# Shaping an antibody interface with a PH domain-containing protein

The target is a PH domain-containing protein from Bacillota, possibly a single domain of it. Its binding site is almost entirely helical and mixes leucines and tyrosines with charged and polar side chains.

Target sequence: MGYPKFDTPEEEVKRWLNHIALICVSEEFQSLKRELESLYVKSNLDNVRITAFQDALYAFLAQEDDEDCRYQSHSC

The binder is an antibody Fv with two chains, VH and VL.

Starting design: VH: EVQLVQSGAEVKKPGESLKISCKGSGYSFAGNYVGWVRQMPGKGLEWMGMILPGMSNIYYSEKFKVQVTISADKSISTAYLQWSSLKASDTAMYYCARIEMRLLLVADYWGQGTLVTVSS VL: DIVMTQTPLSLSVTPGQPASISCRSSQSLLDSQGRQKLHWYLQKPGQSPQLLIYEASNRASGVPDRFSGSGSGTDFTLKISRVEAEDVGVYYCMQGVTLPFTFGQGTKVEIK

The two are predicted to dock like this:
């Protein structure tokens, strides 16, 4: 019999920070970030590097909540 | 399967407001842009703008920036296009499309279109 | 904005014959990662646009191999090796290298 898993608020924040760090070092994330930077630079948007980083990170985090759509081949 | 289902056709008078919708299913709605495209009667396609649901980053084509508002409610997987005061020149077919972010950044799935007719 | 110019604007083709559509851009469509951000769409009568070719030469899922795309930089071509009745409609090129995304004027393909 196992105990219910329960994080303290501090443990939950640390787990999230570690998760974000692992995403950020991944080649998949870096590739998306570079593509968005390229699109946004040529489009004369403000704060390109920050915006591209935020959009890429959000795209990864949002897609993790939908496992059926993480495999993106245009046939989902 | 990926689907984008748009709200039904609208017949409006000049000066009226309108909000049309695009509901996405079968994919991570919040993690991909939704783009809006106008097609005036007998004319080609014009990209109006796009939104990444749940983020405040909304890009508008300058032509449309003050004419429409793009928004989304990710909790119901729905994007919106809205006018505060319609003009006869807003008569057109309006499409939404998914702009897939992780592989291609290309509009690969499109809604069926919403015909908006604005006349006296 | 990047201007996309298609030629011809209209094309009448005998069934089974080839068709070729040109798309030229006012600026290079090559992105910083070496991808040609030029896409082709078909809008069949009464339907929404559908993706045919992405990044100049890749067929989208379910698109017959009689459709092929080529080109780079500013000059791109869509070819249909044998036009069939189901291929009628308006073909659009679109650039995805800068916002706002822009389309060509369209090429209407008809069967004579």
């Amino acid at each position: 019999m196992g105990y219910p898993k329960f994080d303290t608020p501090e443990e939950e924040v640390k787990r999230w920070l570690n998760h974000i760090a692992l995403i950020c070092v991944s080649e998949e994330f870096q590739s998306l970030k570079r593509e968005l930077e390229s699109l946004y630079v040529k489009s004369n948007l403000d704060n390109v590097r920050i915006t591209a980083f935020q959009d890429a990170l959000y795209a990864f985090l949002a897609q993790e909540d939908d496992e059926d759509c993480r495999y993106q081949s245009h046939s989902c | 399967e990926v689907q984008l289902v748009q709200s039904g056709a609208e017949v409006k008078k000049p000066g009226e407001s309108l909000k049309i919708s695009c509901k996405g299913s079968g994919y991570s709605f919040a993690g991909n842009y939704v783009g809006w495209v106008r097609q005036m009667p007998g004319k080609g396609l014009e990209w109006m703008g796009m939104i990444l649901p749940g983020m405040s980053n909304i890009y508008y084509s300058e032509k449309f920036k003050v004419q429409v508002t793009i928004s989304a409610d990710k909790s119901i997987s729905t994007a919106y296009l809205q006018w505060s005061s319609l003009k006869a020149s807003d008569t057109a077919m309006y499409y939404c499309a998914r702009i897939e972010m992780r592989l291609l950044l290309v509009a690969d799935y499109w809604g069926q279109g919403t015909l908006v007719t604005v006349s006296s | 904005d990047i201007v996309m110019t298609q030629t011809p604007l209209s094309l009448s083709v005998t069934p089974g014959q080839p068709a070729s559509i040109s798309c030229r851009s006012s600026q290079s469509l090559l992105d910083s990662q070496g991808r040609q951000k030029l896409h082709w769409y078909l809008q069949k009568p009464g339907q929404s646009p559908q993706l045919l070719i992405y990044e100049a030469s890749n067929r989208a899922s379910g698109v017959p191999d009689r459709f092929s795309g080529s080109g780079s930089g500013t000059d791109f071509t869509l070819k249909i090796s044998r036009v069939e009745a189901e291929d009628v409609g308006v073909y659009y090129c679109m650039q995805g290298v800068t916002l706002p995304f822009t389309f060509g004027q369209g090429t209407k393909v008809e069967i004579k």

Numbering is sequential along each chain, without a standard antibody scheme. Each step makes one substitution in the running best, which is initially the starting design. All structures and effects on binding are computed estimates, and none has been measured.

## The VH loops near target A62 and Q63

Step 1. Following VH R102→Q, how does predicted binding compare with the running best?

Result: It is comparable, so the arginine stays. In CDR-H3, R102 rests against target Q63, whereas glutamine finds no lasting partner. Neither that contact nor the positive charge seems to contribute much.

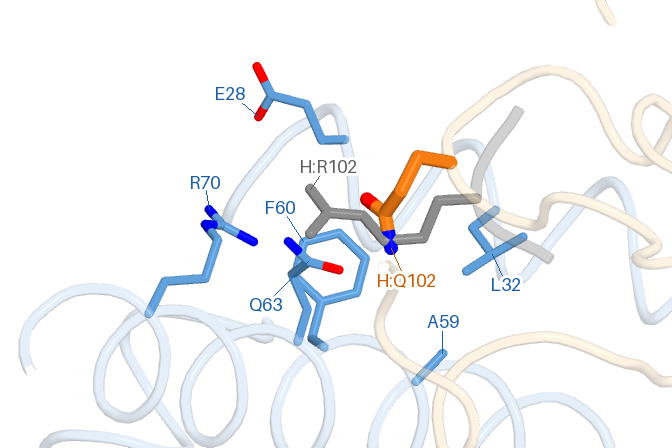
VH R102→Q, with the old side chain in gray, the new one in orange, and target residues including A59, F60 and Q63 in blue. Dashes in these pictures mark polar contacts in a single prediction; the text goes by what most predictions agree on, which may be fewer bonds.

Step 2. Is the VH G31→R variant predicted to bind worse than the running best?

Result: Yes, it ranks worse and is dropped. This CDR-H1 glycine only grazes target A59, A62 and Q63. Arginine lies against A59 and A62 and hydrogen-bonds to the A59 backbone, but VH S28 loses its bond to the target A62 backbone and VH R102 leaves target Q63. The long side chain may cost its neighbors more than it adds.

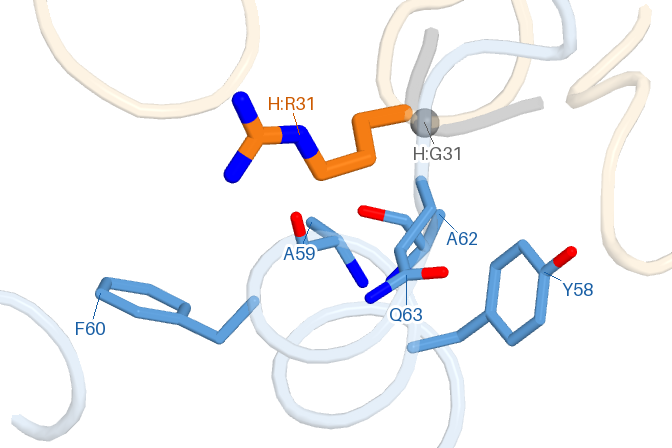
VH G31→R, shown with target Y58, A59, A62 and Q63.

Step 3. True or false: VH G54→L would boost predicted affinity.

Result: False; predicted affinity goes down, and glycine stays. In CDR-H2, leucine turns a glancing contact with target Y58 into packing against Y58 and A62. Meanwhile VH S28 loses its bond to the target A62 backbone, and VH A30 comes off target Y58. The added hydrophobic contact apparently fails to repay the disturbance to CDR-H1.

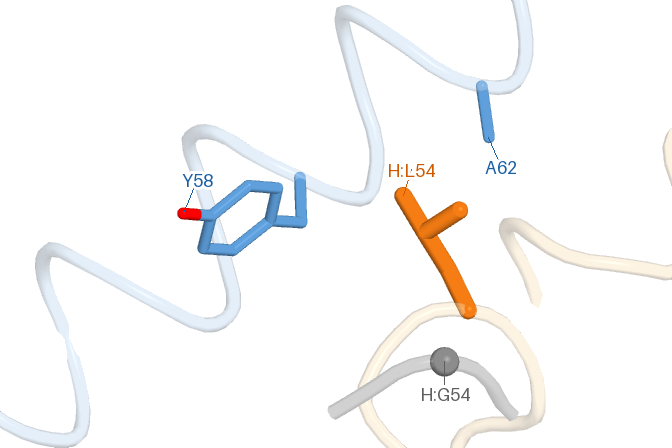
VH G54→L, shown with target Y58 and A62.

## CDR-L3 and the base of CDR-H3

Step 4. True or false: VL L99→H strengthens modelled binding.

Result: False; modelled binding is essentially unchanged, and leucine is retained. L99 sits against target L39 and S43, its backbone bonded to S43. Histidine trades these contacts for a backbone-to-backbone hydrogen bond with L39.

Elsewhere, VL T98 bonds to the target L39 backbone, VH Y33 meets target L36 and VH M101 meets target D55. VH A30 leaves target Y58, and VH Y33 loses its bond to D55. These gains and losses may cancel.

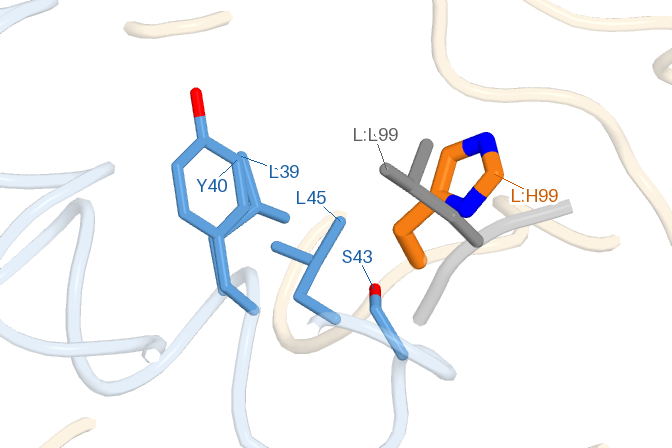
VL L99→H, shown with target L39, Y40, S43 and L45.

Step 5. Following VH R98→K, how is the binder expected to compare with the running best?

Result: It is expected to bind comparably, and the substitution is not kept. Neither side chain makes sustained contact with the target from the base of CDR-H3. The positive charge is also preserved, which fits a neutral outcome.

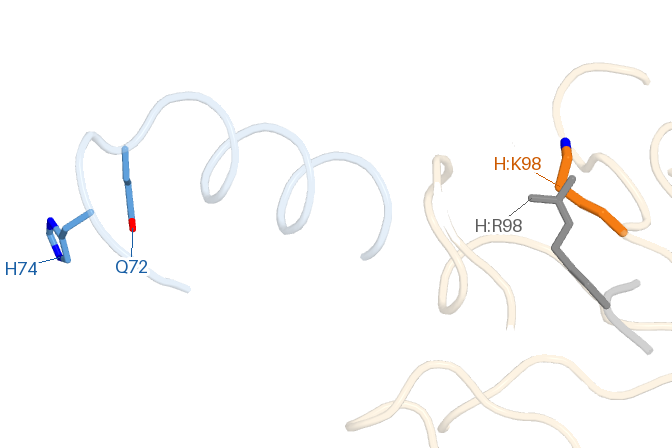
VH R98→K, shown with target Q72 and H74.

## CDR-L1 and CDR-H2

Step 6. Is the VL D31→N variant predicted to bind worse than the running best?

Result: No, it is predicted to bind better and becomes the running best. In CDR-L1, aspartate places a negative charge close to the negative target E35. Asparagine is similar in size but neutral, and its amide donates a hydrogen bond to E35. VL Q33 also settles against that glutamate. Exchanging repulsion for a hydrogen bond probably explains the gain.

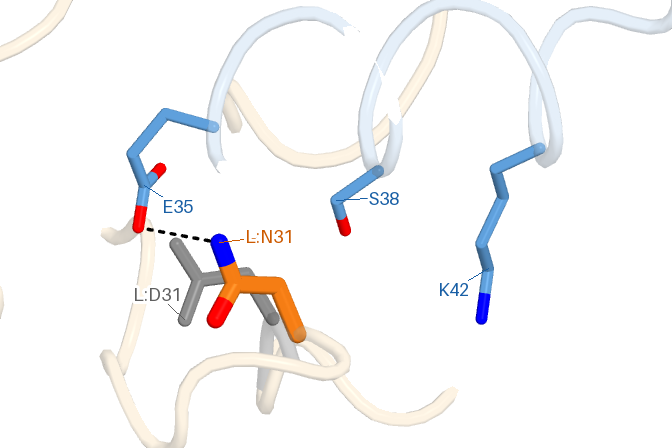
VL D31→N, shown with target E35, S38 and K42.

Step 7. True or false: VH M55→S would boost computed affinity.

Result: True, computed affinity goes up, and the substitution is carried forward alongside VL D31→N. The CDR-H2 methionine leans on target Y58. Serine still reaches Y58 and adds a hydrogen bond to target D55, suggesting that a small hydroxyl suits this acidic spot better than a long nonpolar chain.

The surroundings shift too. VH Y59 gains contact with target T51, and VH M101 with target L36. VH S28 and A30 lose their packing against target D66 and Y58, respectively, and VH Y33 gives up its bond to target D55.

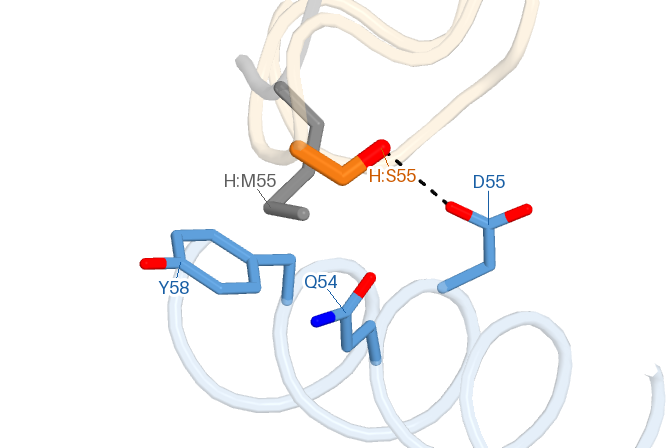
VH M55→S, shown with target Q54, D55 and Y58.

Step 8. True or false: VL S32→K strengthens predicted binding.

Result: False; predicted binding gets far weaker, so serine stays. In the running best, this CDR-L1 residue hydrogen-bonds to target S38 through both backbone and side chain. Lysine hardly reaches S38. Farther away, VH Y33 leaves target L36, VH S55 leaves target Y58, and VH Y59 loses its bond to target Y40. A long side chain at this close approach may shift the whole binder.

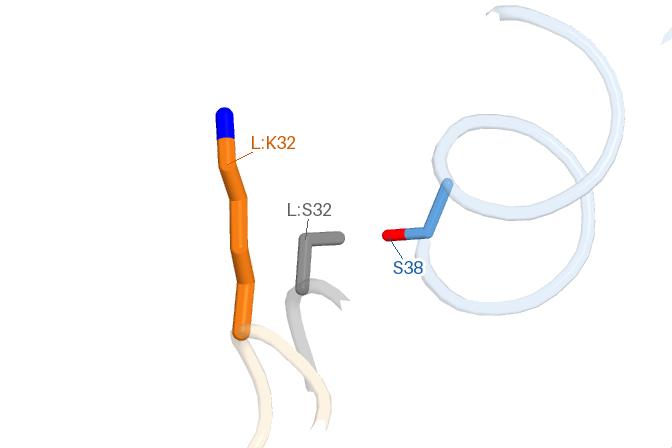
VL S32→K, shown with target S38.

## CDR-H1, CDR-H3 and CDR-L1

Step 9. Following VH Y33→F, how does modelled binding compare with the running best?

Result: It is comparable, and tyrosine remains. In CDR-H1, Y33 touches target L36 and hydrogen-bonds to target Y40. Phenylalanine lacks the hydroxyl and only brushes target L36, Y40 and D55. The contacts do not explain why this loss is tolerated.

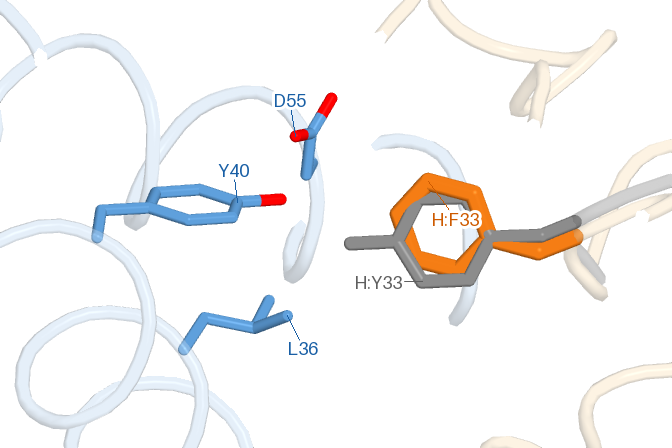
VH Y33→F, shown with target L36, Y40 and D55.

Step 10. Is the VH E100→N variant expected to bind worse than the running best?

Result: No, it is predicted to be equivalent and is not adopted. Neither residue holds a steady contact with the target from this CDR-H3 position. A negative charge disappears, as in step 6, but here there is no evident repulsion to relieve.

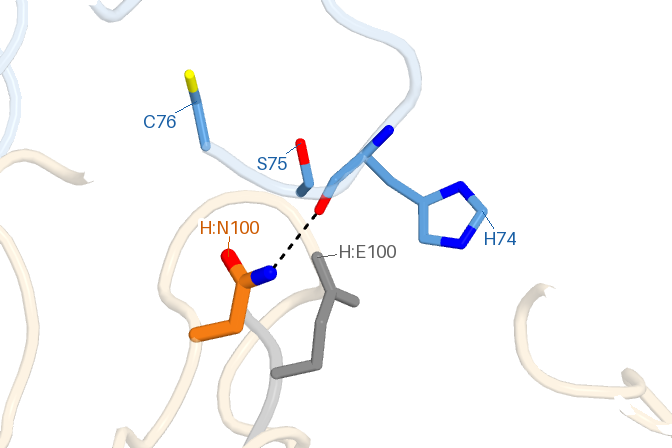
VH E100→N, shown with target H74, S75 and C76.

Step 11. True or false: VL Q33→N would boost predicted affinity.

Result: False; predicted affinity stays level, and glutamine is kept. In CDR-L1, Q33 lies against target R34 and E35 and hydrogen-bonds to R34. The shorter amide keeps that packing and bonds to E35 and the R34 backbone. VH S28 and L103 gain contact with target D66 and S31, respectively, while VH M101 exchanges target L32 for D55. Either amide seems to serve.

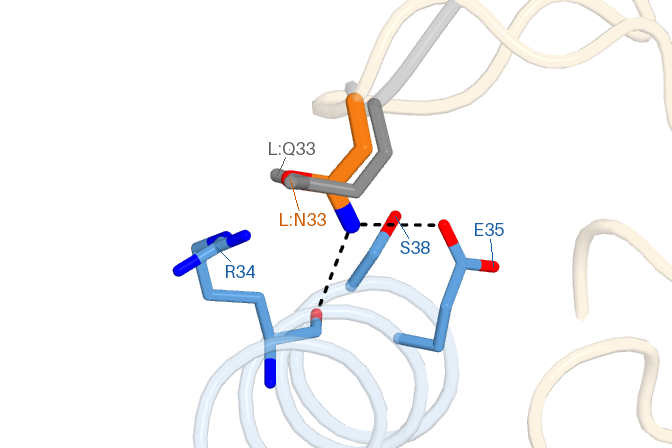
VL Q33→N, shown with target R34, E35 and S38.

## Along CDR-H2 and CDR-H3

Step 12. True or false: VH G54→N strengthens computed binding.

Result: False; computed binding is essentially unchanged, and glycine stays. Where glycine only skims target Y58, asparagine packs against Y58 and A62, as leucine does in step 3. It also bonds to the Y58 backbone, and VH N57 gains packing against target D55. A polar side chain may fit more easily here, although the two variants are built on different running bests.

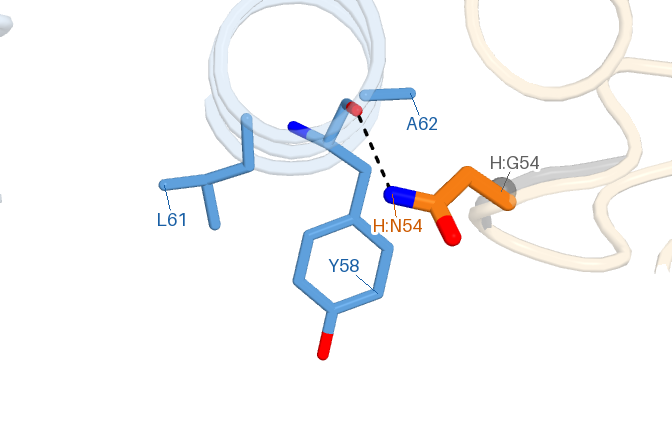
VH G54→N, with the old binder overlaid on the new pose, shown with target Y58, L61 and A62.

Step 13. Following VH Y59→L, how does predicted binding compare with the running best?

Result: It is worse, and the variant is set aside. This CDR-H2 tyrosine lies against target Y40, L45 and T51 and hydrogen-bonds to Y40 and D55. Leucine keeps only the Y40 packing. New contacts, including a bond from VH N57 to target Y40, come with losses such as the VL S32 backbone bond to target S38. Hydrophobic bulk alone appears insufficient.

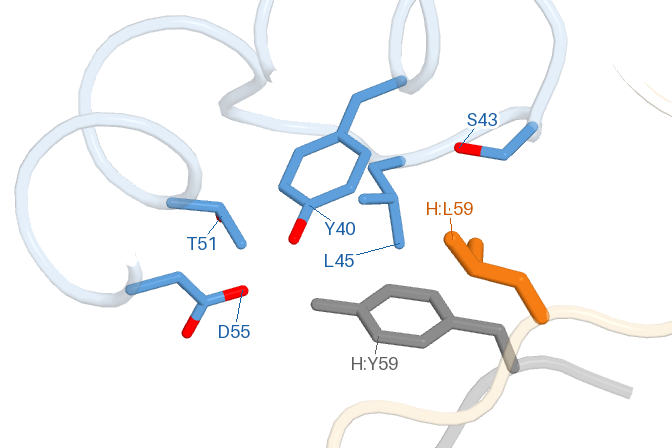
VH Y59→L, shown with target Y40, L45, T51 and D55.

Step 14. Is the VH R102→K variant predicted to bind worse than the running best?

Result: No, it ranks about the same, so arginine remains. In this background both residues merely graze target Q63, and the variant adds contact between VH S28 and target D66. Together with step 1, this suggests a tolerant position.

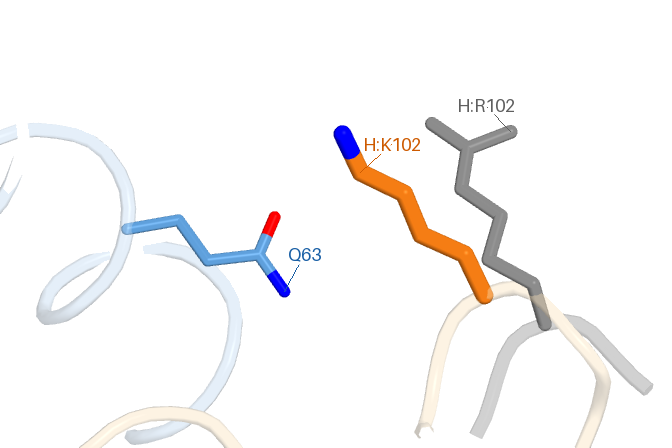
VH R102→K, shown with target Q63.

Step 15. True or false: VH Y59→S would boost modelled affinity.

Result: False; modelled affinity goes down, and tyrosine is kept. Serine retains none of the tyrosine's packing or hydrogen bonds, and VH Y33 loses touch with target L36. Serine has a hydroxyl but is presumably too short to bring it to target Y40 and D55.

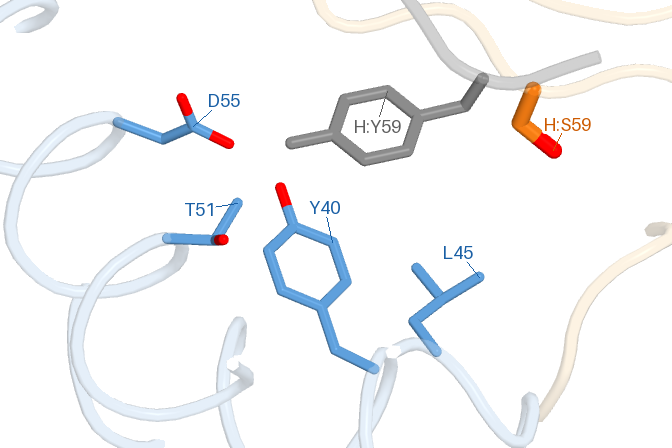
VH Y59→S, shown with target Y40, L45, T51 and D55.

Step 16. True or false: VH N57→K strengthens predicted binding.

Result: False; predicted binding gets weaker, and asparagine stays. In CDR-H2, N57 hydrogen-bonds to target D55. Lysine forms no salt bridge and only skims target T51 and D55. VH Y33 regains a bond to D55 but leaves target L36, VH S55 loses its D55 bond, and VH Y59 leaves target T51. Fit seems to matter more here than opposite charge.

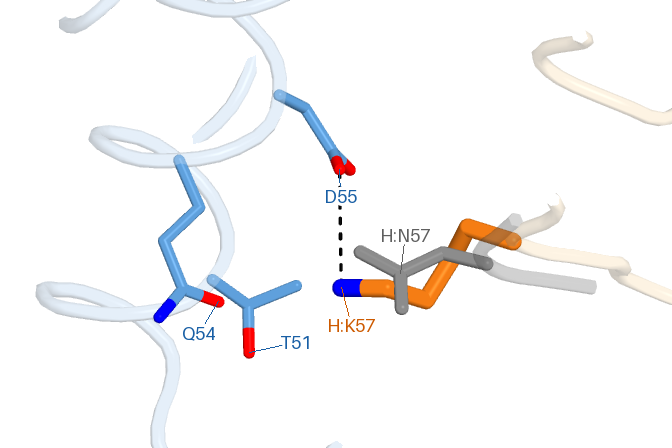
VH N57→K, shown with target T51, Q54 and D55.

Step 17. Following VH Y59→F, how is the binder expected to compare with the running best?

Result: It is expected to bind worse, so tyrosine again remains. Phenylalanine rests against target Y40, S43 and L45 but cannot make the hydrogen bonds to Y40 and D55. VH A30 replaces VH S55 against target Y58, VH Y33 leaves target L36, and VL S32 loses its backbone bond to target S38. With steps 13 and 15, this suggests that the position needs a hydroxyl held out on a ring.

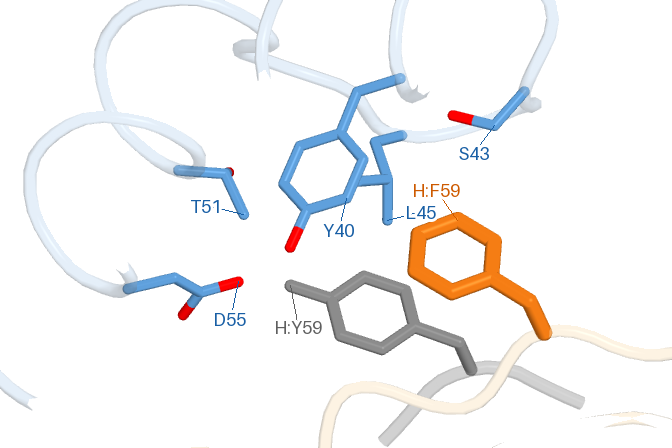
VH Y59→F, shown with target Y40, S43, L45 and D55.

## CDR-L3 near target L39 and S43

Step 18. Is the VL L99→W variant predicted to bind worse than the running best?

Result: Yes, it ranks far worse and is dropped. Tryptophan keeps the backbone bond to target S43 but loses leucine's packing against L39 and S43. VH Y59 loses its bond to target Y40 and its contact with T51, while VH Y33 trades target L36 for a bond to D55. Histidine also gives up the leucine's packing and is tolerated, so the likelier cause is the larger ring disturbing the neighboring VH contacts.

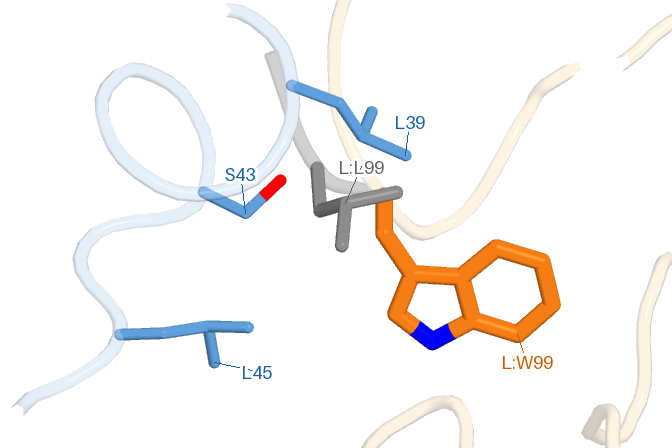
VL L99→W, shown with target L39, S43 and L45.

## The whole interface

The best design overall is VL D31→N + VH M55→S. It is predicted to bind far better than the starting design, and its interface is modelled with confidence.

Final design: VH: EVQLVQSGAEVKKPGESLKISCKGSGYSFAGNYVGWVRQMPGKGLEWMGMILPGSSNIYYSEKFKVQVTISADKSISTAYLQWSSLKASDTAMYYCARIEMRLLLVADYWGQGTLVTVSS VL: DIVMTQTPLSLSVTPGQPASISCRSSQSLLNSQGRQKLHWYLQKPGQSPQLLIYEASNRASGVPDRFSGSGSGTDFTLKISRVEAEDVGVYYCMQGVTLPFTFGQGTKVEIK

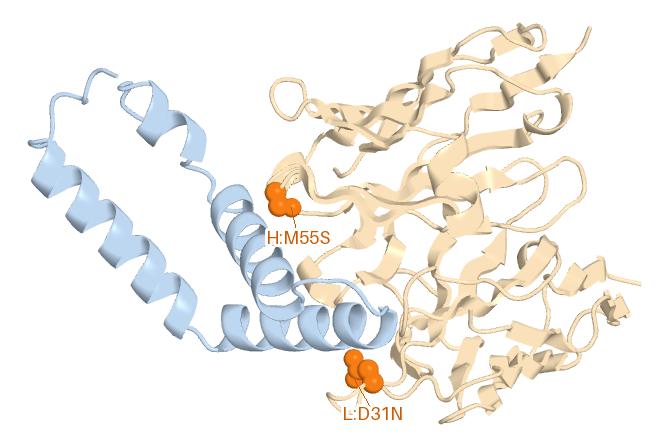
The final complex, with the target in pale blue, the binder in pale orange, and the side chains from VL D31→N + VH M55→S as orange spheres.

The predictions favor compact, neutral hydrogen-bond donors beside the target's acids: VL N31 at target E35, and VH S55 and N57 at target D55. They also favor a small serine at VL 32 against target S38, and a tyrosine at VH 59 that both packs and bonds to target Y40 and D55. Leucine suits VL 99, with histidine tolerated.

In the final model, VL R35 and K37 form salt bridges with target E35, while VH M101, VH L105 and VL F101 cover the target's leucines. No substitution tests their individual contributions.

The predictions disfavor a negative charge at VL 31, lysine at VL 32 or VH 57, tryptophan at VL 99, arginine at VH 31, leucine at VH 54, and every tested replacement of VH Y59. They leave room for modest changes at VL 33 and at VH 33, 98, 100 and 102.